Editing a minibinder against a halobacterial DAC domain-containing protein

The surface that the binder covers on this target, a DAC domain-containing protein from Halobacteria, is built almost entirely from helices. The binder is a helical miniprotein of 68 residues. All structures and binding outcomes described here come from computation, and none has been measured.

Target sequence: MPTPASLDIDYQSHERVKKLIDILKFCLEDISLAFESWDEPYVTGPGLYFAIVSGHTVRNHADPMGANRWPVSTSRDVLDDVDSFYEATTEVARERDGAVVISVDGIVQEQMVRFHDYSSDPNQSTESRIQYADWMGSRHMSAADTSARPDAVTTMTLSAETGRVTVFDDGEYSTTPRDELYQAWQ

Starting binder: MSKEDFERLFRRFLRFLRRHGASDEEVYEKLLSYFDEHPGVSHPELIKFVLRILREYFDGSEEEEEER

Predicted structure:
Amino acid sequence: MPTPASLDIDYQSHERVKKLIDILKFCLEDISLAFESWDEPYVTGPGLYFAIVSGHTVRNHADPMGANRWPVSTSRDVLDDVDSFYEATTEVARERDGAVVISVDGIVQEQMVRFHDYSSDPNQSTESRIQYADWMGSRHMSAADTSARPDAVTTMTLSAETGRVTVFDDGEYSTTPRDELYQAWQ
Amino acid sequence: MSKEDFERLFRRFLRFLRRHGASDEEVYEKLLSYFDEHPGVSHPELIKFVLRILREYFDGSEEEEEER
Repeated sequence: MPTPASLDIDYQSHERVKKLIDILKFCLEDISLAFESWDEPYVTGPGLYFAIVSGHTVRNHADPMGANRWPVSTSRDVLDDVDSFYEATTEVARERDGAVVISVDGIVQEQMVRFHDYSSDPNQSTESRIQYADWMGSRHMSAADTSARPDAVTTMTLSAETGRVTVFDDGEYSTTPRDELYQAWQ
Repeated sequence: MSKEDFERLFRRFLRFLRRHGASDEEVYEKLLSYFDEHPGVSHPELIKFVLRILREYFDGSEEEEEER
């Protein structure tokens, strides 16, 4: 086994994080497309907010989001038990509110949170410019803001209003409206 | 689950698999076999099976078949 230990470990960790991100995005896209009532009045669709972080706690920059928790009956290791993760994700998307915090090793924090505003923190760097757009609601703006934190790898949202899927990286975003998701999945 | 839905899911899964170097034929056969063994499988159950396949490639549980 050829292991310059640091090189192989760094490469595998990078690849595992990319795979984690792909699984999360796949779940958002599937949930968006599986819901058929986006155009019906008075119907709120599934919504999700993932924050992938490099640390194991966000207590200093997030508050508990009430009693919203990742379901206790499921594994909190995304990669170890993807069945339970998908079930929990579909439940949370329809029934829970707040950001789901996931560490880079794929562990889901049970307590869902509301992040403090990073852009208004006077002790934070101003080098990151956060890109807001007119279509963004509060969940999108929180995800964009949080993605600019030094310990945030990426954030992602599924819009409960439209089914739009957005990925944020260091305050920049890539977004796919639902009709474009549908075409991409064809 | 309709055949059209199965084909859409398979194409989406192919895009993920190709990014990670997985064998298209192996995954297609696993999905088709599962679909044949579970007539009437719900969308959520099929997605969970897809995610299990993807997870296997992440963990390198296919040691004999490194990537292609």

On the target, the site takes in a helical stretch from K19 to A34, a second stretch from L79 to E87, and Y182 and W185 near the end of the chain. Each variant carries one edit to the binder and is compared with the baseline, the best design so far. The first baseline is the starting binder, which the modelling cannot place on the target with confidence.

Variant 1. The edit is R19K, in helix 1, and the predicted verdict is neutral for binding. Lysine keeps arginine's positive charge on a slightly shorter side chain. Neither design settles into a reliable pose, so there are no contacts to compare. The starting binder remains the baseline.

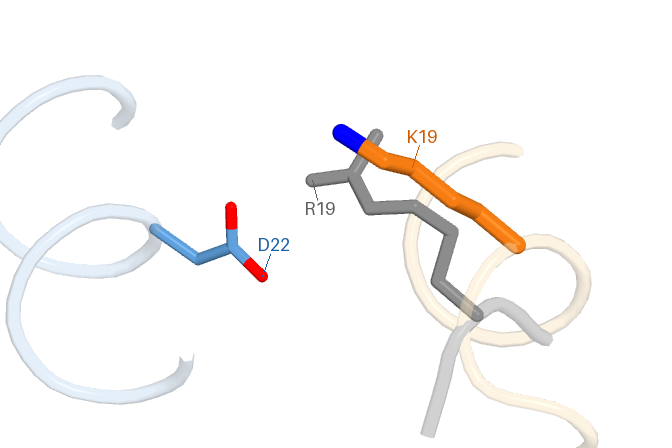
R19K beside target D22, with the old side chain in gray, the new one in orange and the target's residues in blue. These views use one predicted model apiece and draw its polar contacts as dashes; the description keeps to bonds found in a majority of the models.

Variant 2. With D59R, in helix 3, the binder is predicted to hold the target more strongly than the baseline does. A credible pose now appears, in which the new arginine forms a salt bridge with target D80. Reversing the charge does two things at once: it removes a carboxylate that this acidic patch would repel, and it supplies a positive partner. Either could account for the gain. D59R is carried forward into the new baseline.

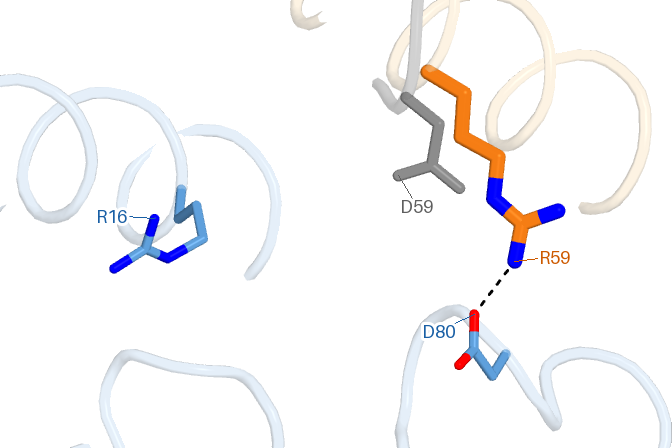
D59R with target R16 and D80.

Variant 3. R52E, in helix 3, is predicted to impair binding severely. In the baseline, R52 lies against target D83 and forms a salt bridge with it. With glutamate there, the binder no longer has a dependable pose. The likely cause is repulsion, since the edit aims a negative charge at an aspartate. R52 is retained.

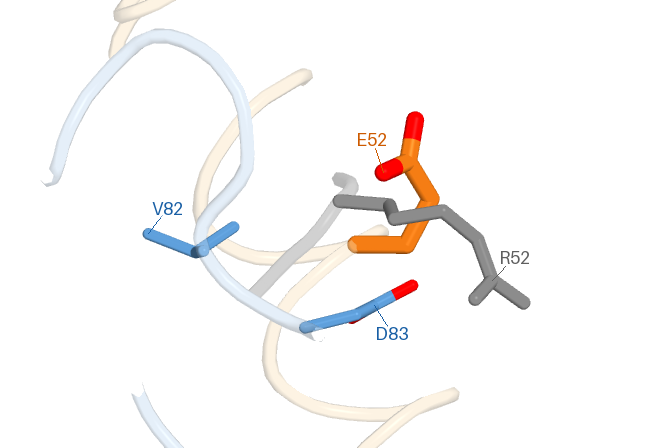
R52E with target V82 and D83.

Variant 4. Incorporating R55I, in helix 3, is expected to leave affinity about where it is. R55 hydrogen bonds to the backbone of target L79 and D80 and rests on V82, whereas isoleucine makes nonpolar contact with L79 and V82. Elsewhere, binder L9 and R11 reach target W185 and Q186, and binder R12 pairs with target E29, while binder F58 loses its contacts with target K19 and L79. The gains and losses appear to cancel, and the baseline stands.

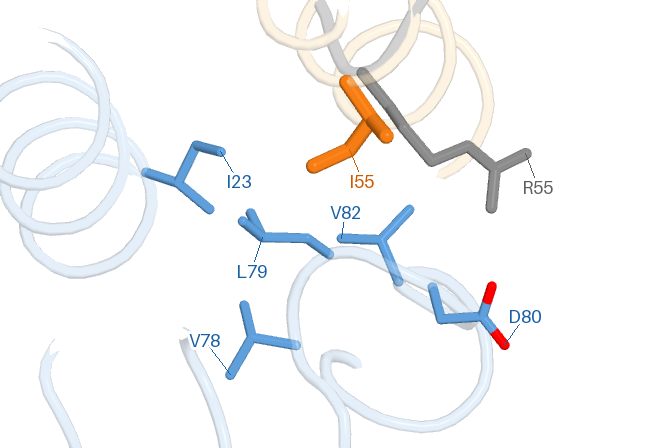
R55I with target I23, V78, L79, D80 and V82.

Variant 5. For R8G, in helix 1, predicted binding moves downward. R8 only grazes target Q186, and glycine only grazes W185, so direct contacts explain little. Glycine tends to loosen helices, which may be why the interface shifts: binder F16 leaves target F26, and binder H20 leaves target D22. Added contacts from binder R11 and R55, and relief of a like-charge approach between binder E45 and target E87, evidently do not compensate. The edit is dropped.

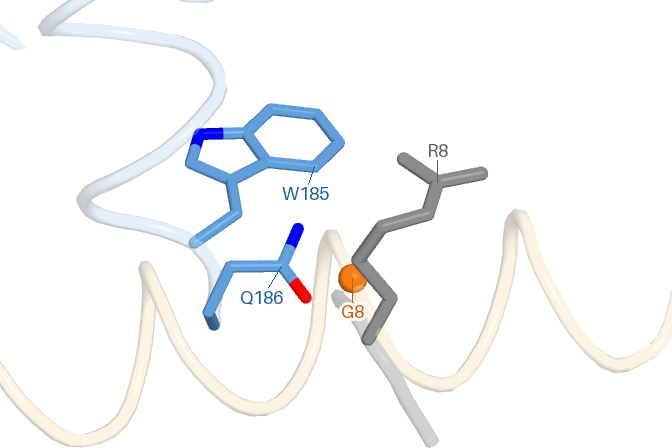
R8G with target W185 and Q186.

Variant 6. The edit is R55N, and the predicted verdict is destabilizing for binding. In place of arginine's contacts with target L79, D80 and V82, the result is a binder that cannot be placed reliably. Isoleucine was tolerated here, so charge alone is not the issue. Short, polar asparagine plausibly offers neither the reach of a long basic side chain nor a nonpolar surface to lay against V82. R55 stays.

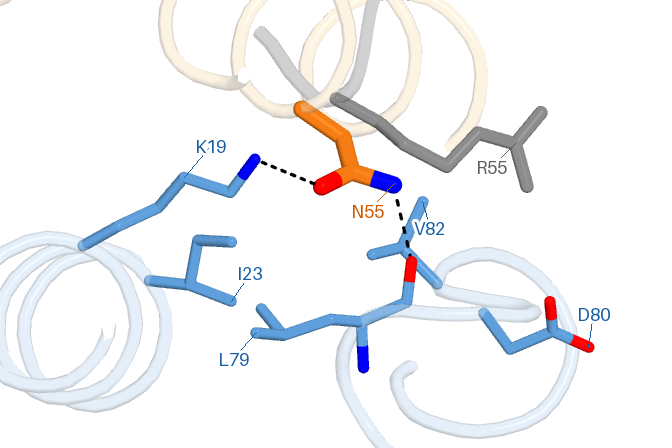
R55N with target K19, I23, L79, D80 and V82.

Variant 7. With R12L, in helix 1, the binder is predicted to be far weaker than the baseline. R12 rests against target W185, and the leucine variant has no trustworthy pose. That contact alone hardly explains the result, because leucine can also sit against an aromatic ring. Arginine's length and charge may matter more, given that acidic E29 and D30 of the target lie nearby. The baseline keeps R12.

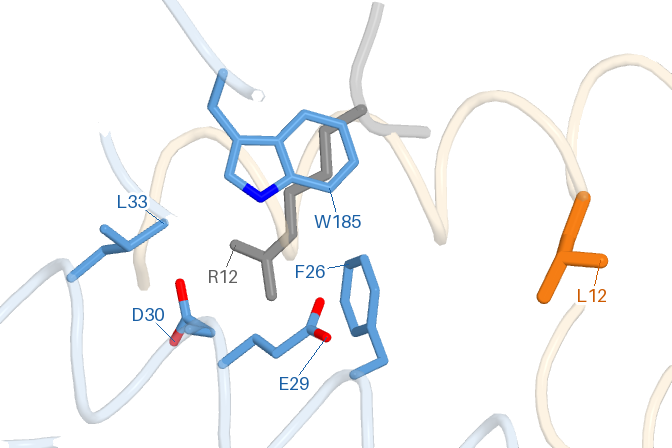
R12L, overlaid on the baseline's pose, with target F26, E29, D30, L33 and W185.

Variant 8. I47T, in helix 3, is predicted to improve binding by a large margin. I47 presses on target F26, D30 and Y86, which puts a purely nonpolar group against a carboxylate. Threonine gives up F26, stays against D30 and Y86, and adds a hydrogen bond to D30. Satisfying that aspartate is the likely source of the gain.

The surrounding contacts adjust as well. Binder R8 meets target Y182, binder R12 forms a salt bridge with target E29, binder H20 meets target I23, and binder E45 moves clear of target E87. Binder F16 and K48 lose touch with target D22 and D83, respectively. I47T joins D59R in the baseline.

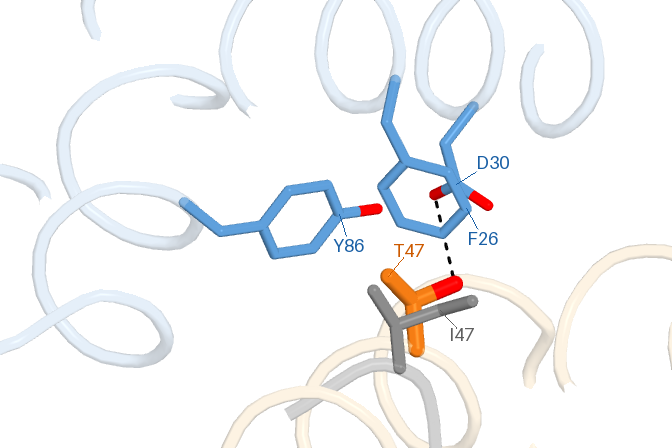
I47T with target F26, D30 and Y86.

Variant 9. Incorporating R55K is not expected to alter affinity appreciably. In the current baseline, R55 lies against target D80 and D83 and forms a salt bridge with D83. Lysine pairs with D81 and D83 instead, so a long, positive side chain seems to find partners in this acidic cluster either way. Binder R12 slips off target W185 at no apparent cost. The baseline is unchanged.

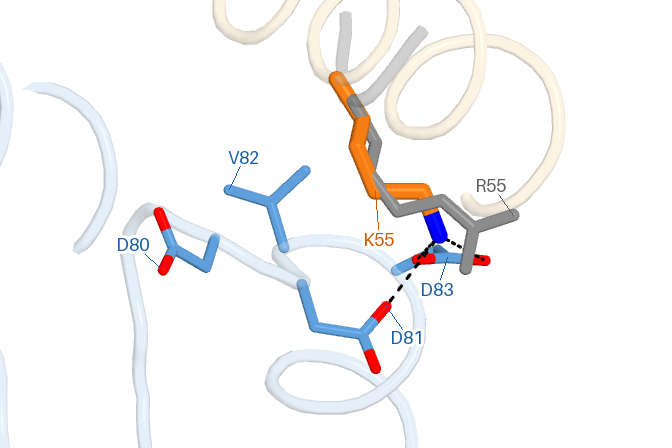
R55K with target D80, D81, V82 and D83.

Variant 10. For L54V, in helix 3, predicted binding moves in neither direction. Leucine and the smaller valine both touch target I23, which suggests some latitude in the size of the nonpolar group here. The loss of packing by binder R12, P44 and R55, on target W185, A34 and D83 respectively, makes little difference. L54 is kept.

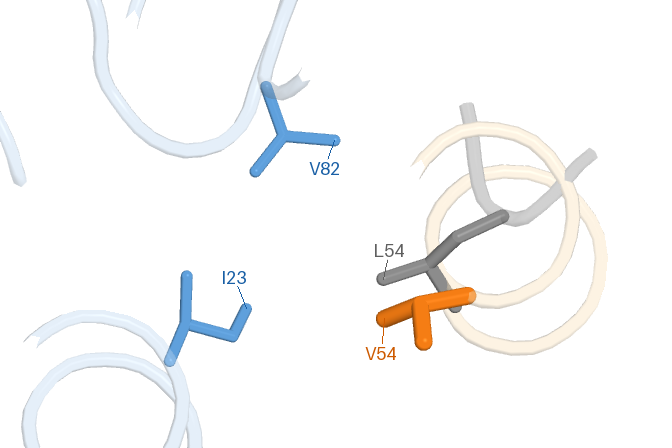
L54V with target I23 and V82.

Variant 11. The edit is R19A, and the predicted verdict is neutral for binding. R19 forms a salt bridge with target D22, whereas alanine merely brushes W185, and binder H20 also loses contact with target I23. The salt bridge therefore seems dispensable, as exposed ion pairs often are when water can serve the charges nearly as well. With nothing gained, R19 stays.

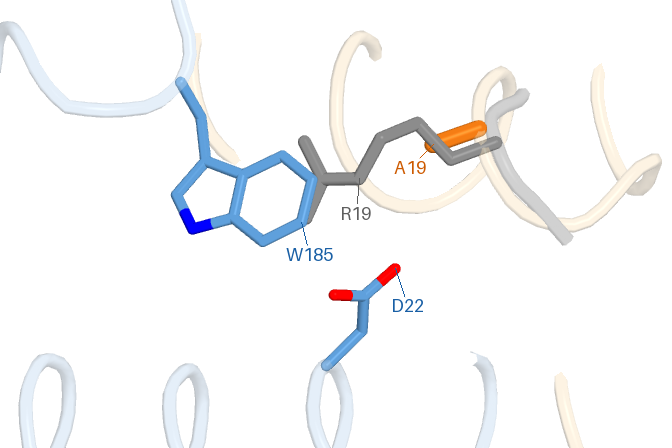
R19A with target D22 and W185.

Variant 12. With R52Y, the binder is predicted to be about as effective as the baseline. Tyrosine trades the salt bridge with target D83 for packing against the same residue, and binder R55 picks up contact with target V82. Although the baseline has changed since R52E, the pair of results suggests that avoiding a negative charge here matters more than keeping a positive one. The edit is not adopted.

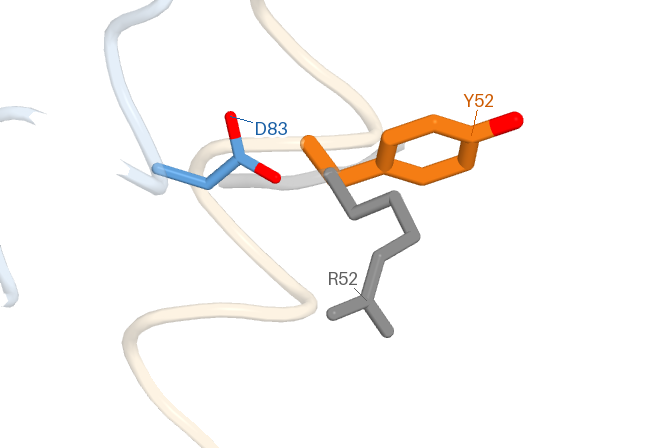
R52Y with target D83.

Variant 13. T47V is predicted to impair binding sharply. Valine has nearly the shape of threonine, with a methyl group in place of the hydroxyl. It still lies against target D30 and Y86 but cannot hydrogen bond to D30. Binder R8 also loses target Y182, and binder F16 and H20 lose target I23, while new contacts from binder R15, K48 and R55 do not make up the difference. Since isoleucine and valine both fare much worse than threonine, the hydroxyl is very likely what counts. T47 remains.

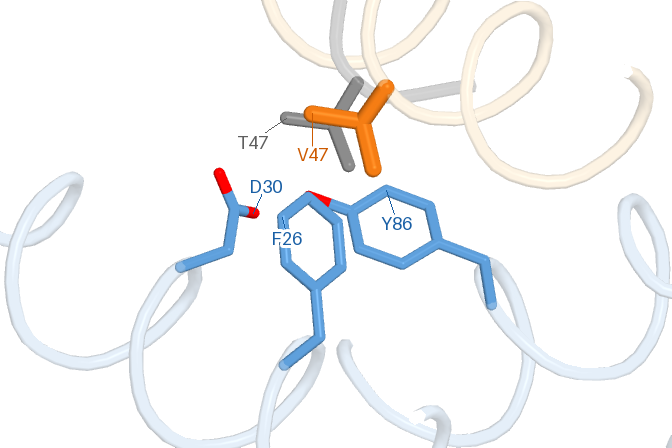
T47V with target F26, D30 and Y86.

Variant 14. Incorporating E56V, in helix 3, is expected to have little effect on affinity. Neither glutamate nor valine makes a lasting contact with the target. Removing a negative charge seems to bring no benefit this far from the acidic surface, and the baseline holds.

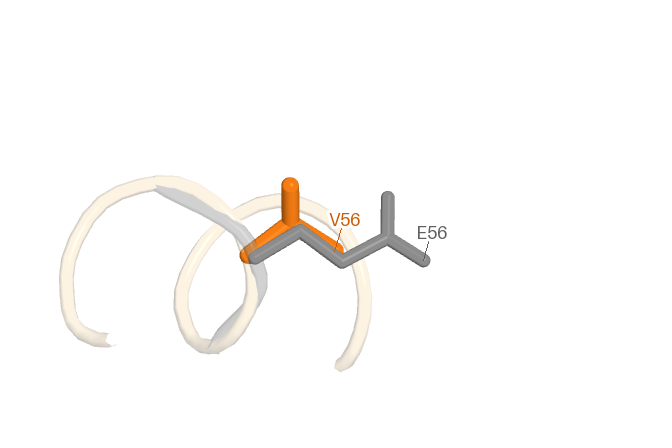
E56V, with no target residue near enough to be drawn.

Variant 15. For R59S, predicted binding stays about level. R59 now hydrogen bonds to the backbone of target D80 and forms a salt bridge with D81. Serine keeps no consistent contact, and binder R55 stops packing against target D83. This suggests that the earlier gain from D59R owed more to removing aspartate than to adding arginine, although T47 may now be masking arginine's contribution. R59 is retained.

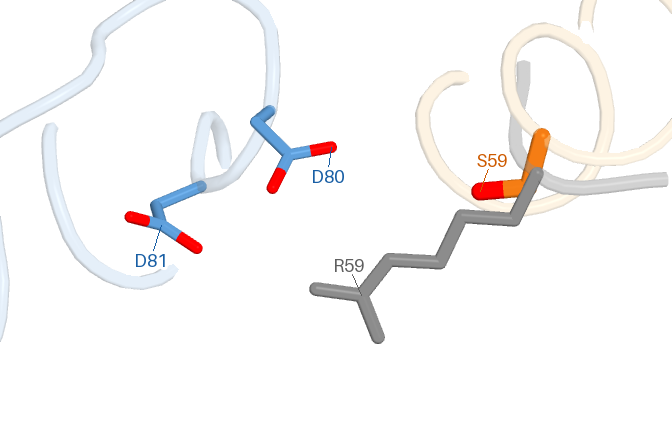
R59S with target D80 and D81.

Variant 16. The edit is L51I, in helix 3, and the predicted verdict is strongly destabilizing for binding. Both side chains nestle among target F26, V82, D83 and Y86, so their partners do not explain the drop. Binder E62 gains a salt bridge with target R16, and binder R59 loses its bonds to target D80 and D81, but R59S gave up those bonds harmlessly. Shape is a more plausible cause: isoleucine branches next to the backbone and may fit this enclosed spot, or the helix, less well. L51 stays.

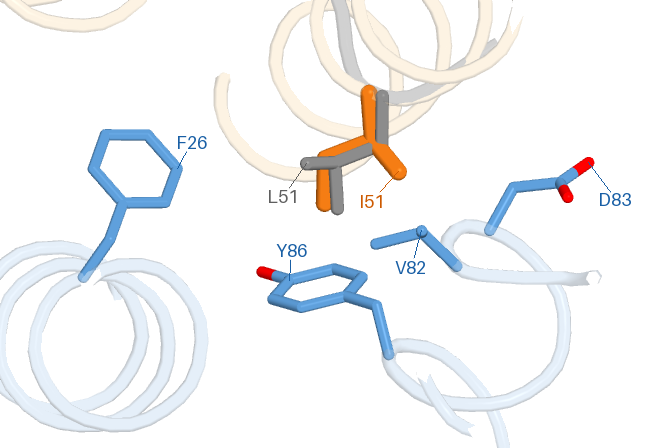
L51I with target F26, V82, D83 and Y86.

Variant 17. With E62K, in helix 3, the binder is predicted to hold the target about as well as the baseline does. E62 sits near the like charge of target D80, and lysine turns that approach into a salt bridge. The pairing looks better, but it lies at the edge of the interface, where mobile, solvated side chains may contribute little. The edit is not carried forward.

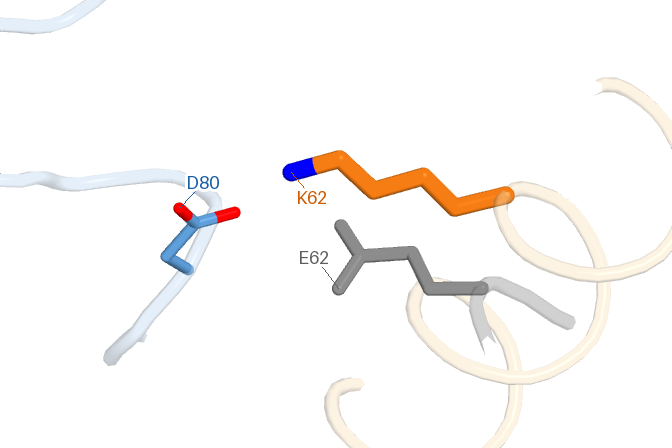
E62K with target D80.

The best design overall is the starting binder with D59R and I47T. It is predicted to bind far better than the start, and its modelled interface is a confident one.

Final binder: MSKEDFERLFRRFLRFLRRHGASDEEVYEKLLSYFDEHPGVSHPELTKFVLRILREYFRGSEEEEEER

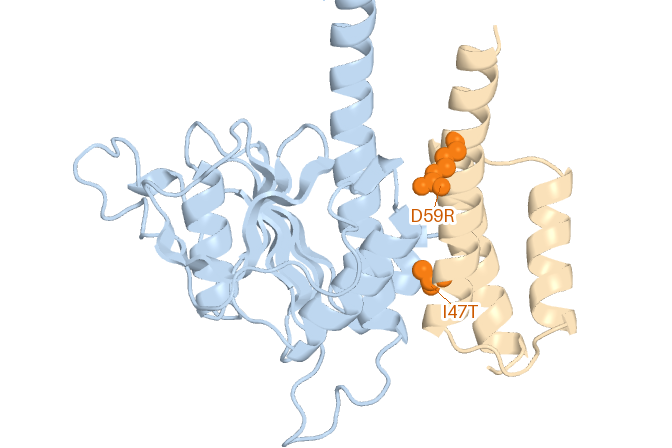
The whole final complex, with the target in pale blue, the binder in pale orange and the side chains that differ from the start as orange spheres.

Against this target, the predictions favor a binder that fits a nonpolar strip closely and accommodates the acids around it. The clearest preferences are for threonine at binder position 47, hydrogen bonding to target D30, and leucine at 51, seated among target F26, V82, D83 and Y86. Arginine is favored at 12, where in the final model it lies along target F26, L33 and W185 and pairs with E29. Binder F13, F16 and F58 add packing on target F26, I23 and L79, and binder H43 also hydrogen bonds to D30, but these positions were never edited.

Facing the target's D80, D81 and D83, the predictions allow more choice: arginine or tyrosine at binder position 52, arginine, lysine or isoleucine at 55, and arginine or serine at 59. Positions 19, 54, 56 and 62 tolerate the edits tried, and an extra salt bridge at the rim need not raise predicted affinity. The choices to avoid are an acidic side chain at 52 or 59, isoleucine or valine at 47, isoleucine at 51, leucine at 12, asparagine at 55 and glycine at 8.